# Minibinder variants against molybdenum cofactor guanylyltransferase

The target is molybdenum cofactor guanylyltransferase from Pseudomonadota.

Target sequence: MIEDCTALILAGGDSRRMGQDKAALQLDGKTLLDRVTATMQQVFPKVILSVRQPRTGVAVQQVCDEQEAGGPLAGLIAGLAQAQTQWIFAVACDMPFVTPAVVLQLAGHRAGHQAVVPMVAGHPQPLAAFYATNTLQTMRANLAAGDRSLRGSLEKLDVRYVSEAELRGADPQLRSFFDLDTPEDFQAAQK

Starting binder sequence: MDPNGLSDEYHEEIQRLQEETHEKYERMYRAIVTGDPDYPYEEITEDDIWFLMVNFSGIDYFRLR

Predicted structure:
């Protein structure tokens, strides 16, 4: 559907608060990774997974960070370097409620920009966002200079920030942006 | 579609939880930038550092360790 774009799922982090691999946690009988993958496959012809180490039993292409402890920026760089499309859509595996409708809305804002990033509650959502693959060199330069933050890289890009008011057109309750970080979050999501 | 029929009260609670999380990390970020001697830096986890890397600007987080 969005043929000039590759979906990049970031599953490289562990969570000490959850005590286990967050991507393998289940919601309604499916892992978080499986739920986000299925949603991405509805919208994008190609889906790749960013991991610290290759996973068994995963049907989509995987990329690994070249630098240990490079954080989310290293995972994003790996995906940008691997993608053969002009754009990627980067999504964290802890956002299982992201919808095709929100993704399609965000995609409509790409022209003339290097990134499309939602703003929710005054905070940018860089791991639910579009990045032009030509941003790779800027991000590599930031990582090499010691700035591993995604926010620090966004400050050097031409970013279209999409407001809450705009987002509510596709997602009136902004549920797409609820991330599951704690056991309390999981309990709320199941009820 | 939401199979649980989420209410406006539920969505307000999610928003409140996310705001509380950002307030926690804003205090952590400010302590790191200013060098607050009273902040418990030894309690900062890898998950905390990941959040800061995603949501806050350019700090060399290696210097915390």
């Amino acid at each position: 559907m969005i043929e000039d774009c590759t979906a990049l799922i970031l599953a490289g982090g562990d969570s000490r608060r959850m005590g286990q691999d967050k991507a393998a946690l289940q919601l309604d009988g499916k892992t978080l990774l499986d739920r986000v993958t299925a949603t991405m496959q509805q919208v994008f012809p190609k889906v790749i997974l960013s991991v610290r180490q290759p996973r068994t039993g995963v049907a989509v292409q995987q990329v690994c960070d070249e630098q240990e402890a490079g954080g989310p920026l290293a995972g994003l760089i790996a995906g940008l370097a691997q993608a053969q499309t002009q754009w990627i859509f980067a999504v964290a595996c802890d956002m299982p409620f992201v919808t095709p409708a929100v993704v399609l809305q965000l995609a409509g804002h790409r022209a003339g920009h290097q990134a499309v990033v939602p703003m929710v509650a005054g905070h940018p959502q860089p791991l639910a966002a579009f990045y032009a693959t030509n941003t790779l060199q800027t991000m590599r330069a930031n990582l090499a200079a010691g700035d591993r933050s995604l926010r620090g890289s966004l400050e050097k890009l031409d970013v279209r920030y999409v407001s809450e008011a705009e987002l509510r057109g596709a997602d009136p309750q902004l549920r797409s942006f609820f991330d599951l970080d704690t056991p309390e979050d999981f309990q709320a999501a199941q009820k | 579609m939401d199979p649980n029929g989420l209410s406006d009260e539920y969505h307000e609670e999610i928003q409140r939880l996310q705001e509380e999380t950002h307030e926690k990390y804003e205090r952590m970020y400010r302590a790191i930038v200013t060098g607050d001697p009273d902040y418990p830096y030894e309690e900062i986890t890898e998950d905390d550092i990941w959040f800061l890397m995603v949501n806050f600007s350019g700090i060399d987080y290696f210097r915390l360790r």

All structures and binding changes here are computational predictions, not laboratory measurements.

## Helix 1 along the target surface

Trial 1 is H22W, and its predicted consequence is much stronger binding. In binder helix 1, His22 lies against target His123 and hydrogen-bonds to it. Trp22 gives up the bond but keeps the contact, and binder Tyr10 also reaches target Ala189. The broad indole ring probably covers His123 well enough to outweigh the lost bond. This variant becomes the current lead.

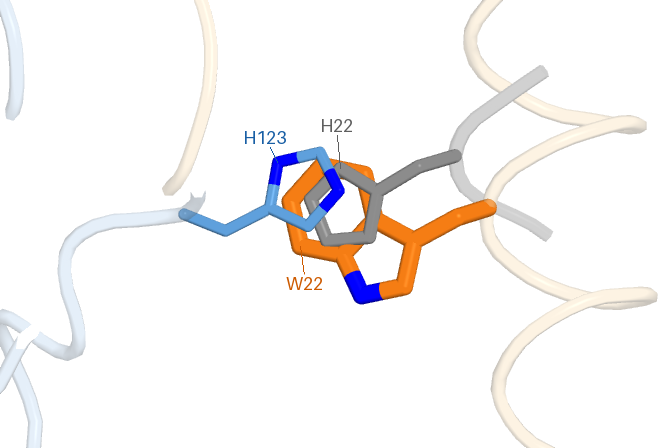
H22W beside target His123, with the old side chain in gray, the new one in orange and the target in blue. Only one of the repeated predictions is pictured each time, with dashes for its possible hydrogen bonds; the description keeps to bonds found in a majority of the models.

In trial 2, under Q15R, predicted affinity holds steady. Binder Gln15 has no consistent target contact, and Arg15 only brings a positive charge near target Arg168. Any repulsion seems too small to matter, and the current lead stays.

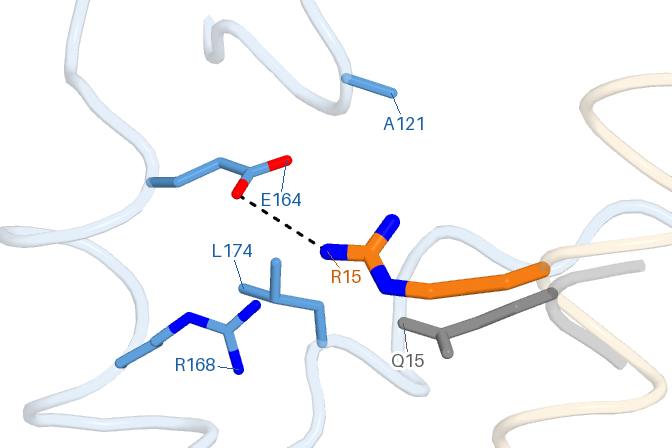
Q15R with target Ala121, Glu164, Arg168 and Leu174.

With Y10P/T21K in trial 3, interaction with the target is predicted to be favoured. Binder Tyr10 rests on target Ala188 and Ala189, whereas Pro10 only grazes Lys191. Binder Thr21 has no steady partner, but Lys21 forms salt bridges with target Asp179, Asp181 and Asp185 and hydrogen-bonds to the Asp179 backbone. A long, positive side chain suits this acidic patch, although the trial does not separate the two mutations. Both are carried forward.

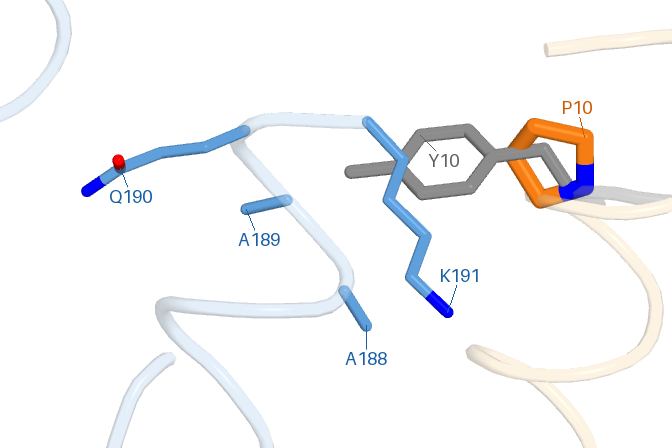
Y10P with target Ala188, Ala189, Gln190 and Lys191.

## The Ser57 loop and helix 1

Trial 4 makes S57F, and modelling suggests that the binder loses affinity. Binder Ser57, in the loop after helix 2, touches target Arg151 and hydrogen-bonds to Glu155. Phe57 lies against both but cannot make that bond. A bulky nonpolar ring may suit these charged neighbours poorly, even though the loop gains contacts with target Arg148 and Ser149. Ser57 stays.

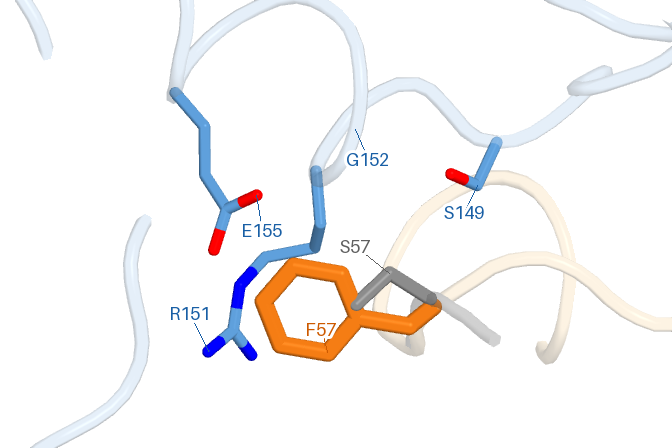
S57F among target Ser149, Arg151, Gly152 and Glu155.

For the H11W variant of trial 5, computed affinity is about the same. Binder His11 contacts target Gln173, while Trp11 settles against Phe97, Arg175 and Phe178. Binder Ile14 and Gln15 gain contacts too, but Gln18 loses its hydrogen bond to the backbone of target Phe177. The gains and losses may cancel, and the mutation is not adopted.

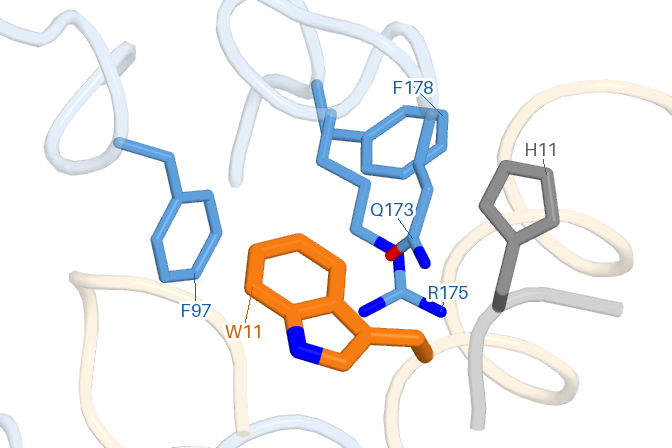
H11W with target Phe97, Gln173, Arg175 and Phe178.

Trial 6 is E13T/E26Q, and the expected consequence is preserved binding. Binder Glu13 leans on target Ala188 and forms a salt bridge with Lys191; the shorter Thr13 hardly reaches Ala188. Binder residue 26 only brushes target His123, as either glutamate or glutamine. Neither negative charge appears essential, and the current lead is unchanged.

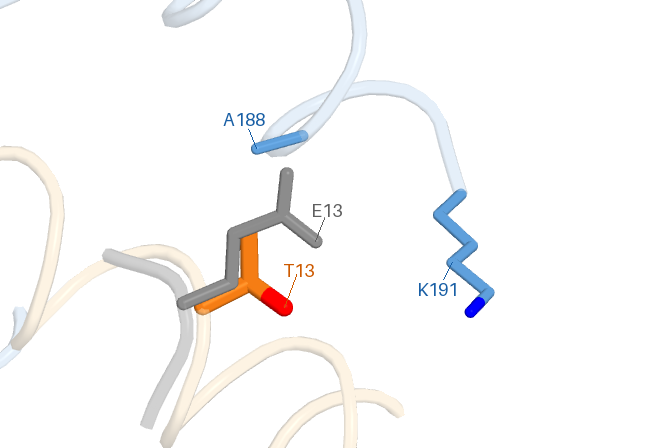
E13T beside target Ala188 and Lys191.

Under I14Y, in trial 7, modelled affinity stays level. Binder Ile14 sits against target Phe178. Tyr14 keeps that contact, extends to target Asp185 and Ala188, and hydrogen-bonds to the side chain and backbone of Asp179. However, binder Gln18 loses its hold on target Phe177 and Phe178, and binder Lys21 loses its bond to the Asp179 backbone. Tyrosine seems to gain contacts at its neighbours' expense. Ile14 stays.

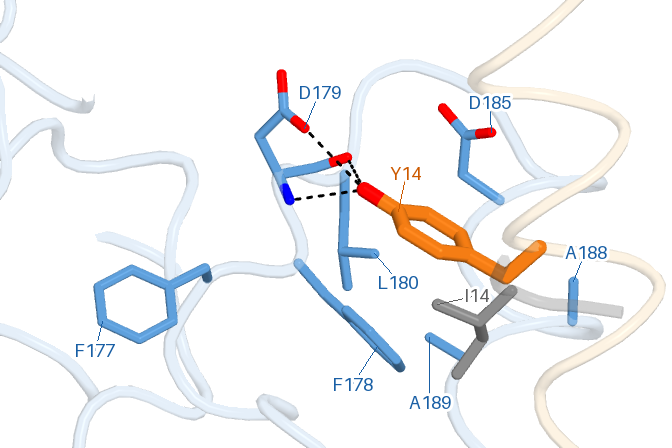
I14Y with target Phe177, Phe178, Asp179, Asp185 and Ala188.

With D8L in trial 8, the interaction is predicted to be unaffected. Neither Asp8 nor Leu8 of the binder makes a lasting target contact here, so the added hydrophobic surface apparently has nothing to bury itself against. The current lead keeps Asp8.

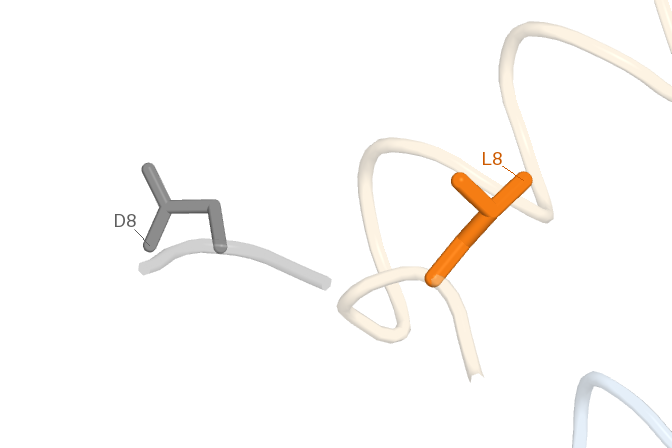
D8L, with the old binder laid onto the new pose and no target residue close enough to draw.

Trial 9 makes P10Q, and modelling suggests that the binder gains affinity. Binder Pro10 only skims target Lys191, whereas Gln10 hydrogen-bonds to the backbone of Ala189 and Gln190. Binder Leu6 also engages target Phe97 and Arg175, while binder Gln18 and Lys21 lose some contacts. The glutamine amide, which can donate hydrogen bonds as proline cannot, plausibly anchors this end of helix 1. Gln10 joins the current lead.

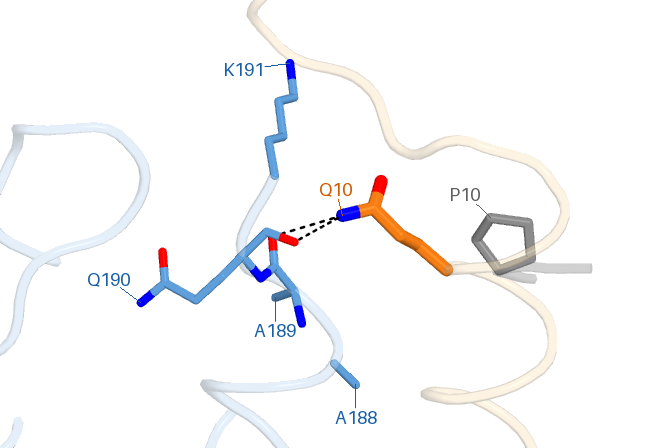
P10Q with target Ala188, Ala189, Gln190 and Lys191.

## Helix 2, the following loop and the acidic patch

For E46D/M53Q in trial 10, predicted affinity holds steady. Binder residue 46 has no stable target contact in either form. Binder Met53 touches target Pro72 and Arg148 and shares a backbone hydrogen bond with Leu150. Gln53 loses only the Arg148 contact, and binder Asp47 now meets target Arg17. A bond between backbones needs no particular side chain, which may explain the tolerance. Neither mutation is kept.

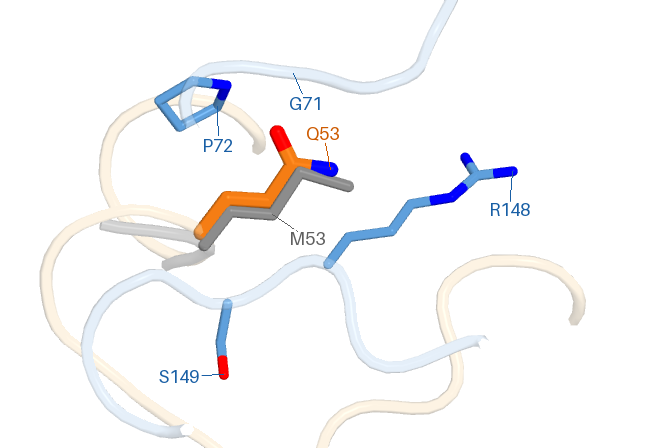
M53Q with target Gly71, Pro72, Arg148 and Ser149.

Trial 11 is K21E/N55Q/S57T, and its predicted consequence is much weaker binding. In the current lead, binder Lys21 pairs with target Asp179 and Asp181, the binder's Asn55 backbone bonds to target Arg151, and binder Ser57 bonds to target Glu155. The variant cannot be placed reliably on the target, so its contacts are unknown. Repulsion between Glu21 and the aspartates is a reasonable suspect, but the other mutations may contribute. All three are dropped.

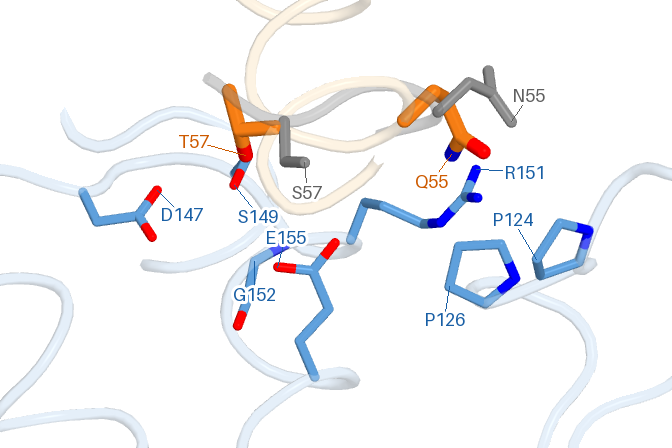
S57T and N55Q, with the variant laid onto the earlier design's pose, near target Pro124, Pro126, Ser149, Arg151 and Glu155.

Under L17R/S57G/F62W, in trial 12, computed affinity goes down. Binder Arg17 keeps the contact of Leu17 with target Glu184, adding a hydrogen bond to Thr182 and a salt bridge to Asp185. Binder Trp62 rests on target Arg148, which Phe62 scarcely reaches. Binder Gly57, however, loses the bond to target Glu155 and most contact with Arg151, and binder Glu13 leaves target Ala188. As in trial 4, removing the serine may be costly, though it is not isolated here. The variant is set aside.

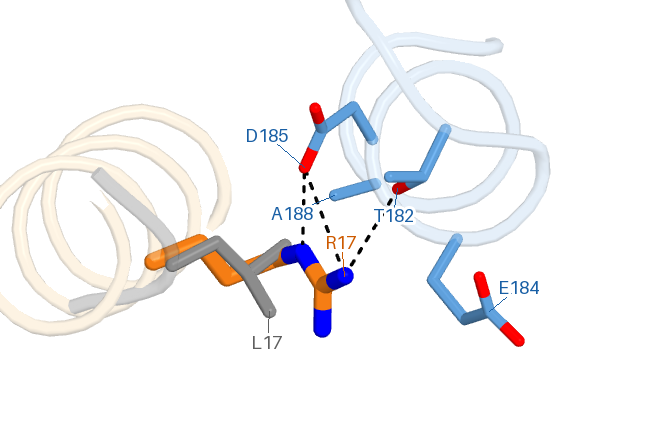
L17R with target Thr182, Glu184, Asp185 and Ala188.

## Around target Phe97, Phe178 and Arg148

With H11F in trial 13, the interaction is expected to be unaffected. In the current lead, binder His11 touches target Gln173, Arg175 and Phe178 and hydrogen-bonds to Arg175. Phe11 lies against Phe97, Arg175 and Phe178 without that bond, while binder Leu6 trades target Arg175 and Phe178 for Ala189. This looks like an even exchange of polar for nonpolar contacts, and the current lead stands.

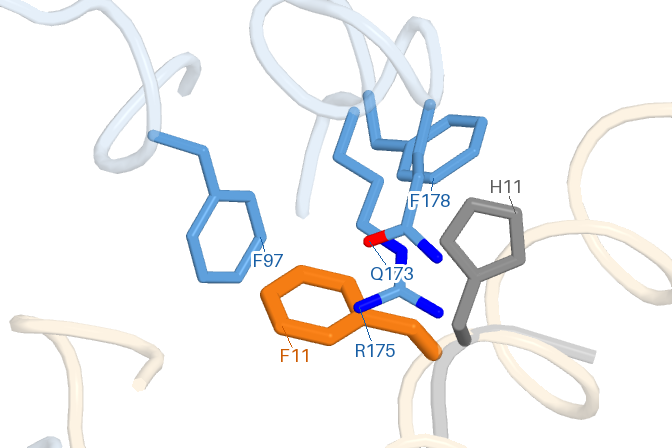
H11F with target Phe97, Gln173, Arg175 and Phe178.

Trial 14 makes H11W/E13L/F62D, and modelling suggests a gain in affinity. Binder Trp11 nestles against target Phe97, Arg175 and Phe178, and binder Leu13 keeps the contact of Glu13 with target Ala188. Binder Asp62 turns a glancing contact with target Arg148 into a salt bridge. Binder Asn4 also reaches target Phe97, and binder Lys21 regains its bond to the backbone of target Asp179. Since H11W alone is neutral in an earlier background, the new charge pair is a plausible but unproven explanation. All three mutations enter the current lead.

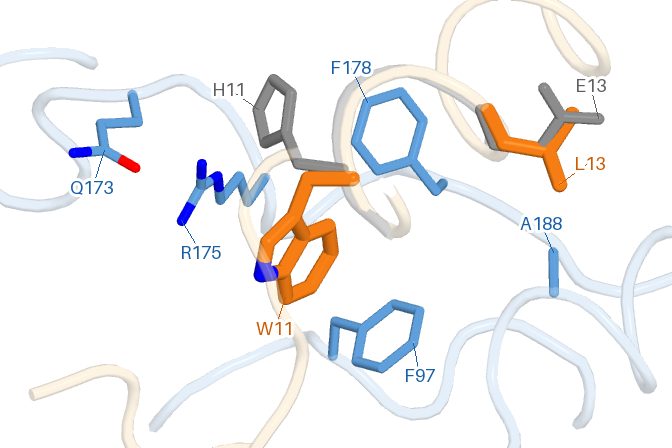
H11W and E13L with target Phe97, Gln173, Arg175, Phe178 and Ala188.

For Q15M/W22N/M53Y in trial 15, predicted affinity declines. Binder Met15 touches target Phe178 as Gln15 does, and binder Tyr53 keeps the partners of Met53, although nearby Trp50 loses target Gly13. The small Asn22 hardly reaches target His123, where Trp22 makes steady contact. Losing that ring is the likeliest cost, in line with trial 1, but the other mutations cannot be excluded. None is kept.

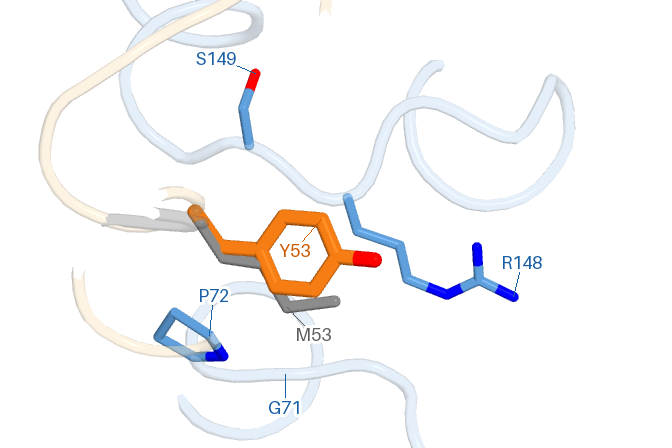
M53Y with target Gly71, Pro72, Arg148 and Ser149.

Trial 16 is N4D, and the computed consequence is preserved binding. Asn4, in the binder's N-terminal loop, touches target Phe97, whereas Asp4 has no regular partner. That contact therefore seems to contribute little. The current lead retains Asn4.

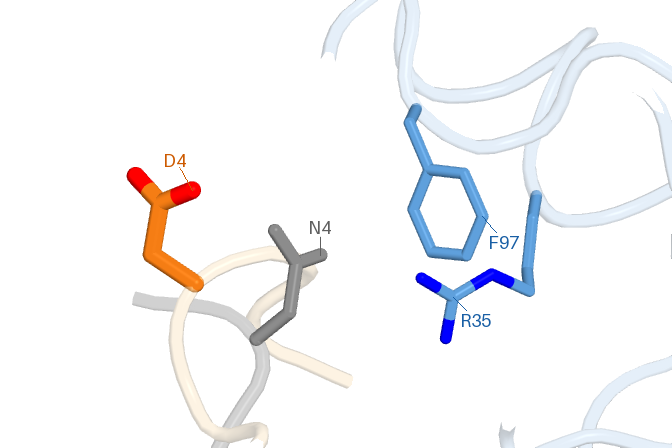
N4D with target Arg35 and Phe97.

Under L13E/M53Q, in trial 17, predicted affinity is about level. Binder residue 13 contacts target Ala188 as either leucine or glutamate. Binder Gln53 again lets go of target Arg148 while holding Pro72 and the Leu150 backbone. Both positions appear tolerant, which suggests that E13L adds little in trial 14. The current lead stays.

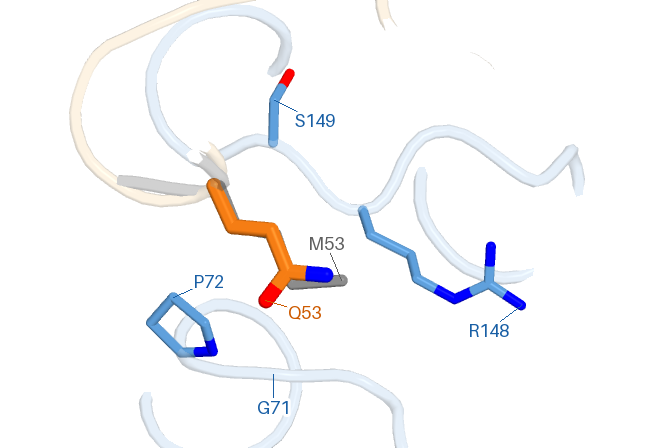
M53Q beside target Gly71, Pro72, Arg148 and Ser149.

With Q15R/E46D in trial 18, the modelled interaction is unaffected. Binder Arg15 keeps the contact of Gln15 with target Phe178 and adds a hydrogen bond to the Gln173 backbone, but it sits near the positive Arg175, which may offset the gain. Binder Asp46 touches target Arg16, where Glu46 has no steady contact, without evident benefit. Neither mutation is adopted.

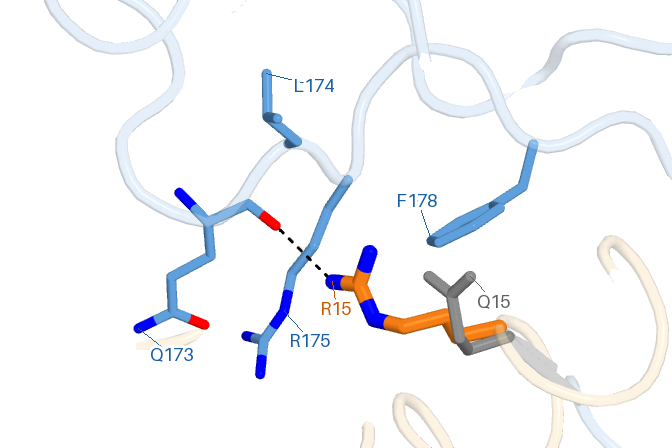
Q15R with target Gln173, Leu174, Arg175 and Phe178.

## The whole interface

The best design overall is the variant from trial 14, which differs from the start by Y10Q/H11W/E13L/T21K/H22W/F62D. It is predicted to bind far better than the start, and its interface is modelled with confidence.

Final binder sequence: MDPNGLSDEQWELIQRLQEEKWEKYERMYRAIVTGDPDYPYEEITEDDIWFLMVNFSGIDYDRLR

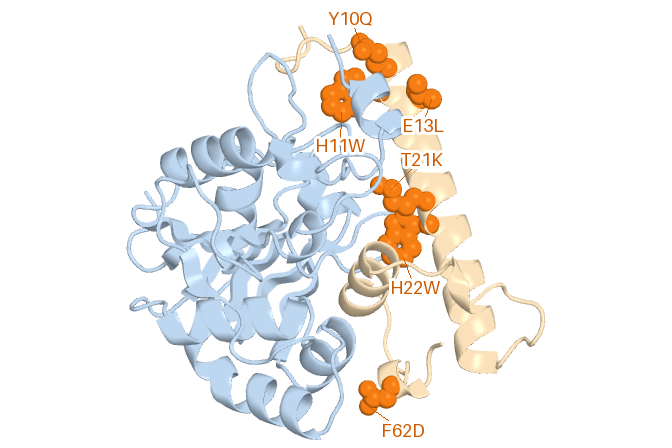
The final complex, with the target in pale blue, the binder in pale orange and side chains that differ from the start as orange spheres.

On binder helix 1, the predictions favour a large aromatic side chain at position 22, against target His123, and a hydrogen-bonding glutamine at position 10, beside the target backbone around Gln190. Single mutations support both, with glutamine compared only against proline. They also favour designs with complementary charges: binder Lys21 facing target Asp179, Asp181 and Asp185, and binder Asp62 facing target Arg148. That evidence comes only from combined mutations.

Nonpolar contacts fill out the interface. Binder Trp11 and Ile14 gather around target Phe178, although histidine or phenylalanine at 11 and tyrosine at 14 fare similarly in single-mutation trials. On helix 2, binder Trp50 and Val54 sit around target Pro72, but no trial tests their importance. Binder position 57 does best as a small, polar serine beside target Arg151; its bond to target Glu155 is absent from the final model, so that bond may not be the whole reason. Binder positions 4, 8, 13, 15, 26, 46 and 53 each tolerate at least one substitution.

The predictions argue against a bulky ring at binder position 57 and, less directly, against glycine there, a small side chain at 22 or a negative charge at 21. They also give little reason to add contacts that displace those of neighbouring residues.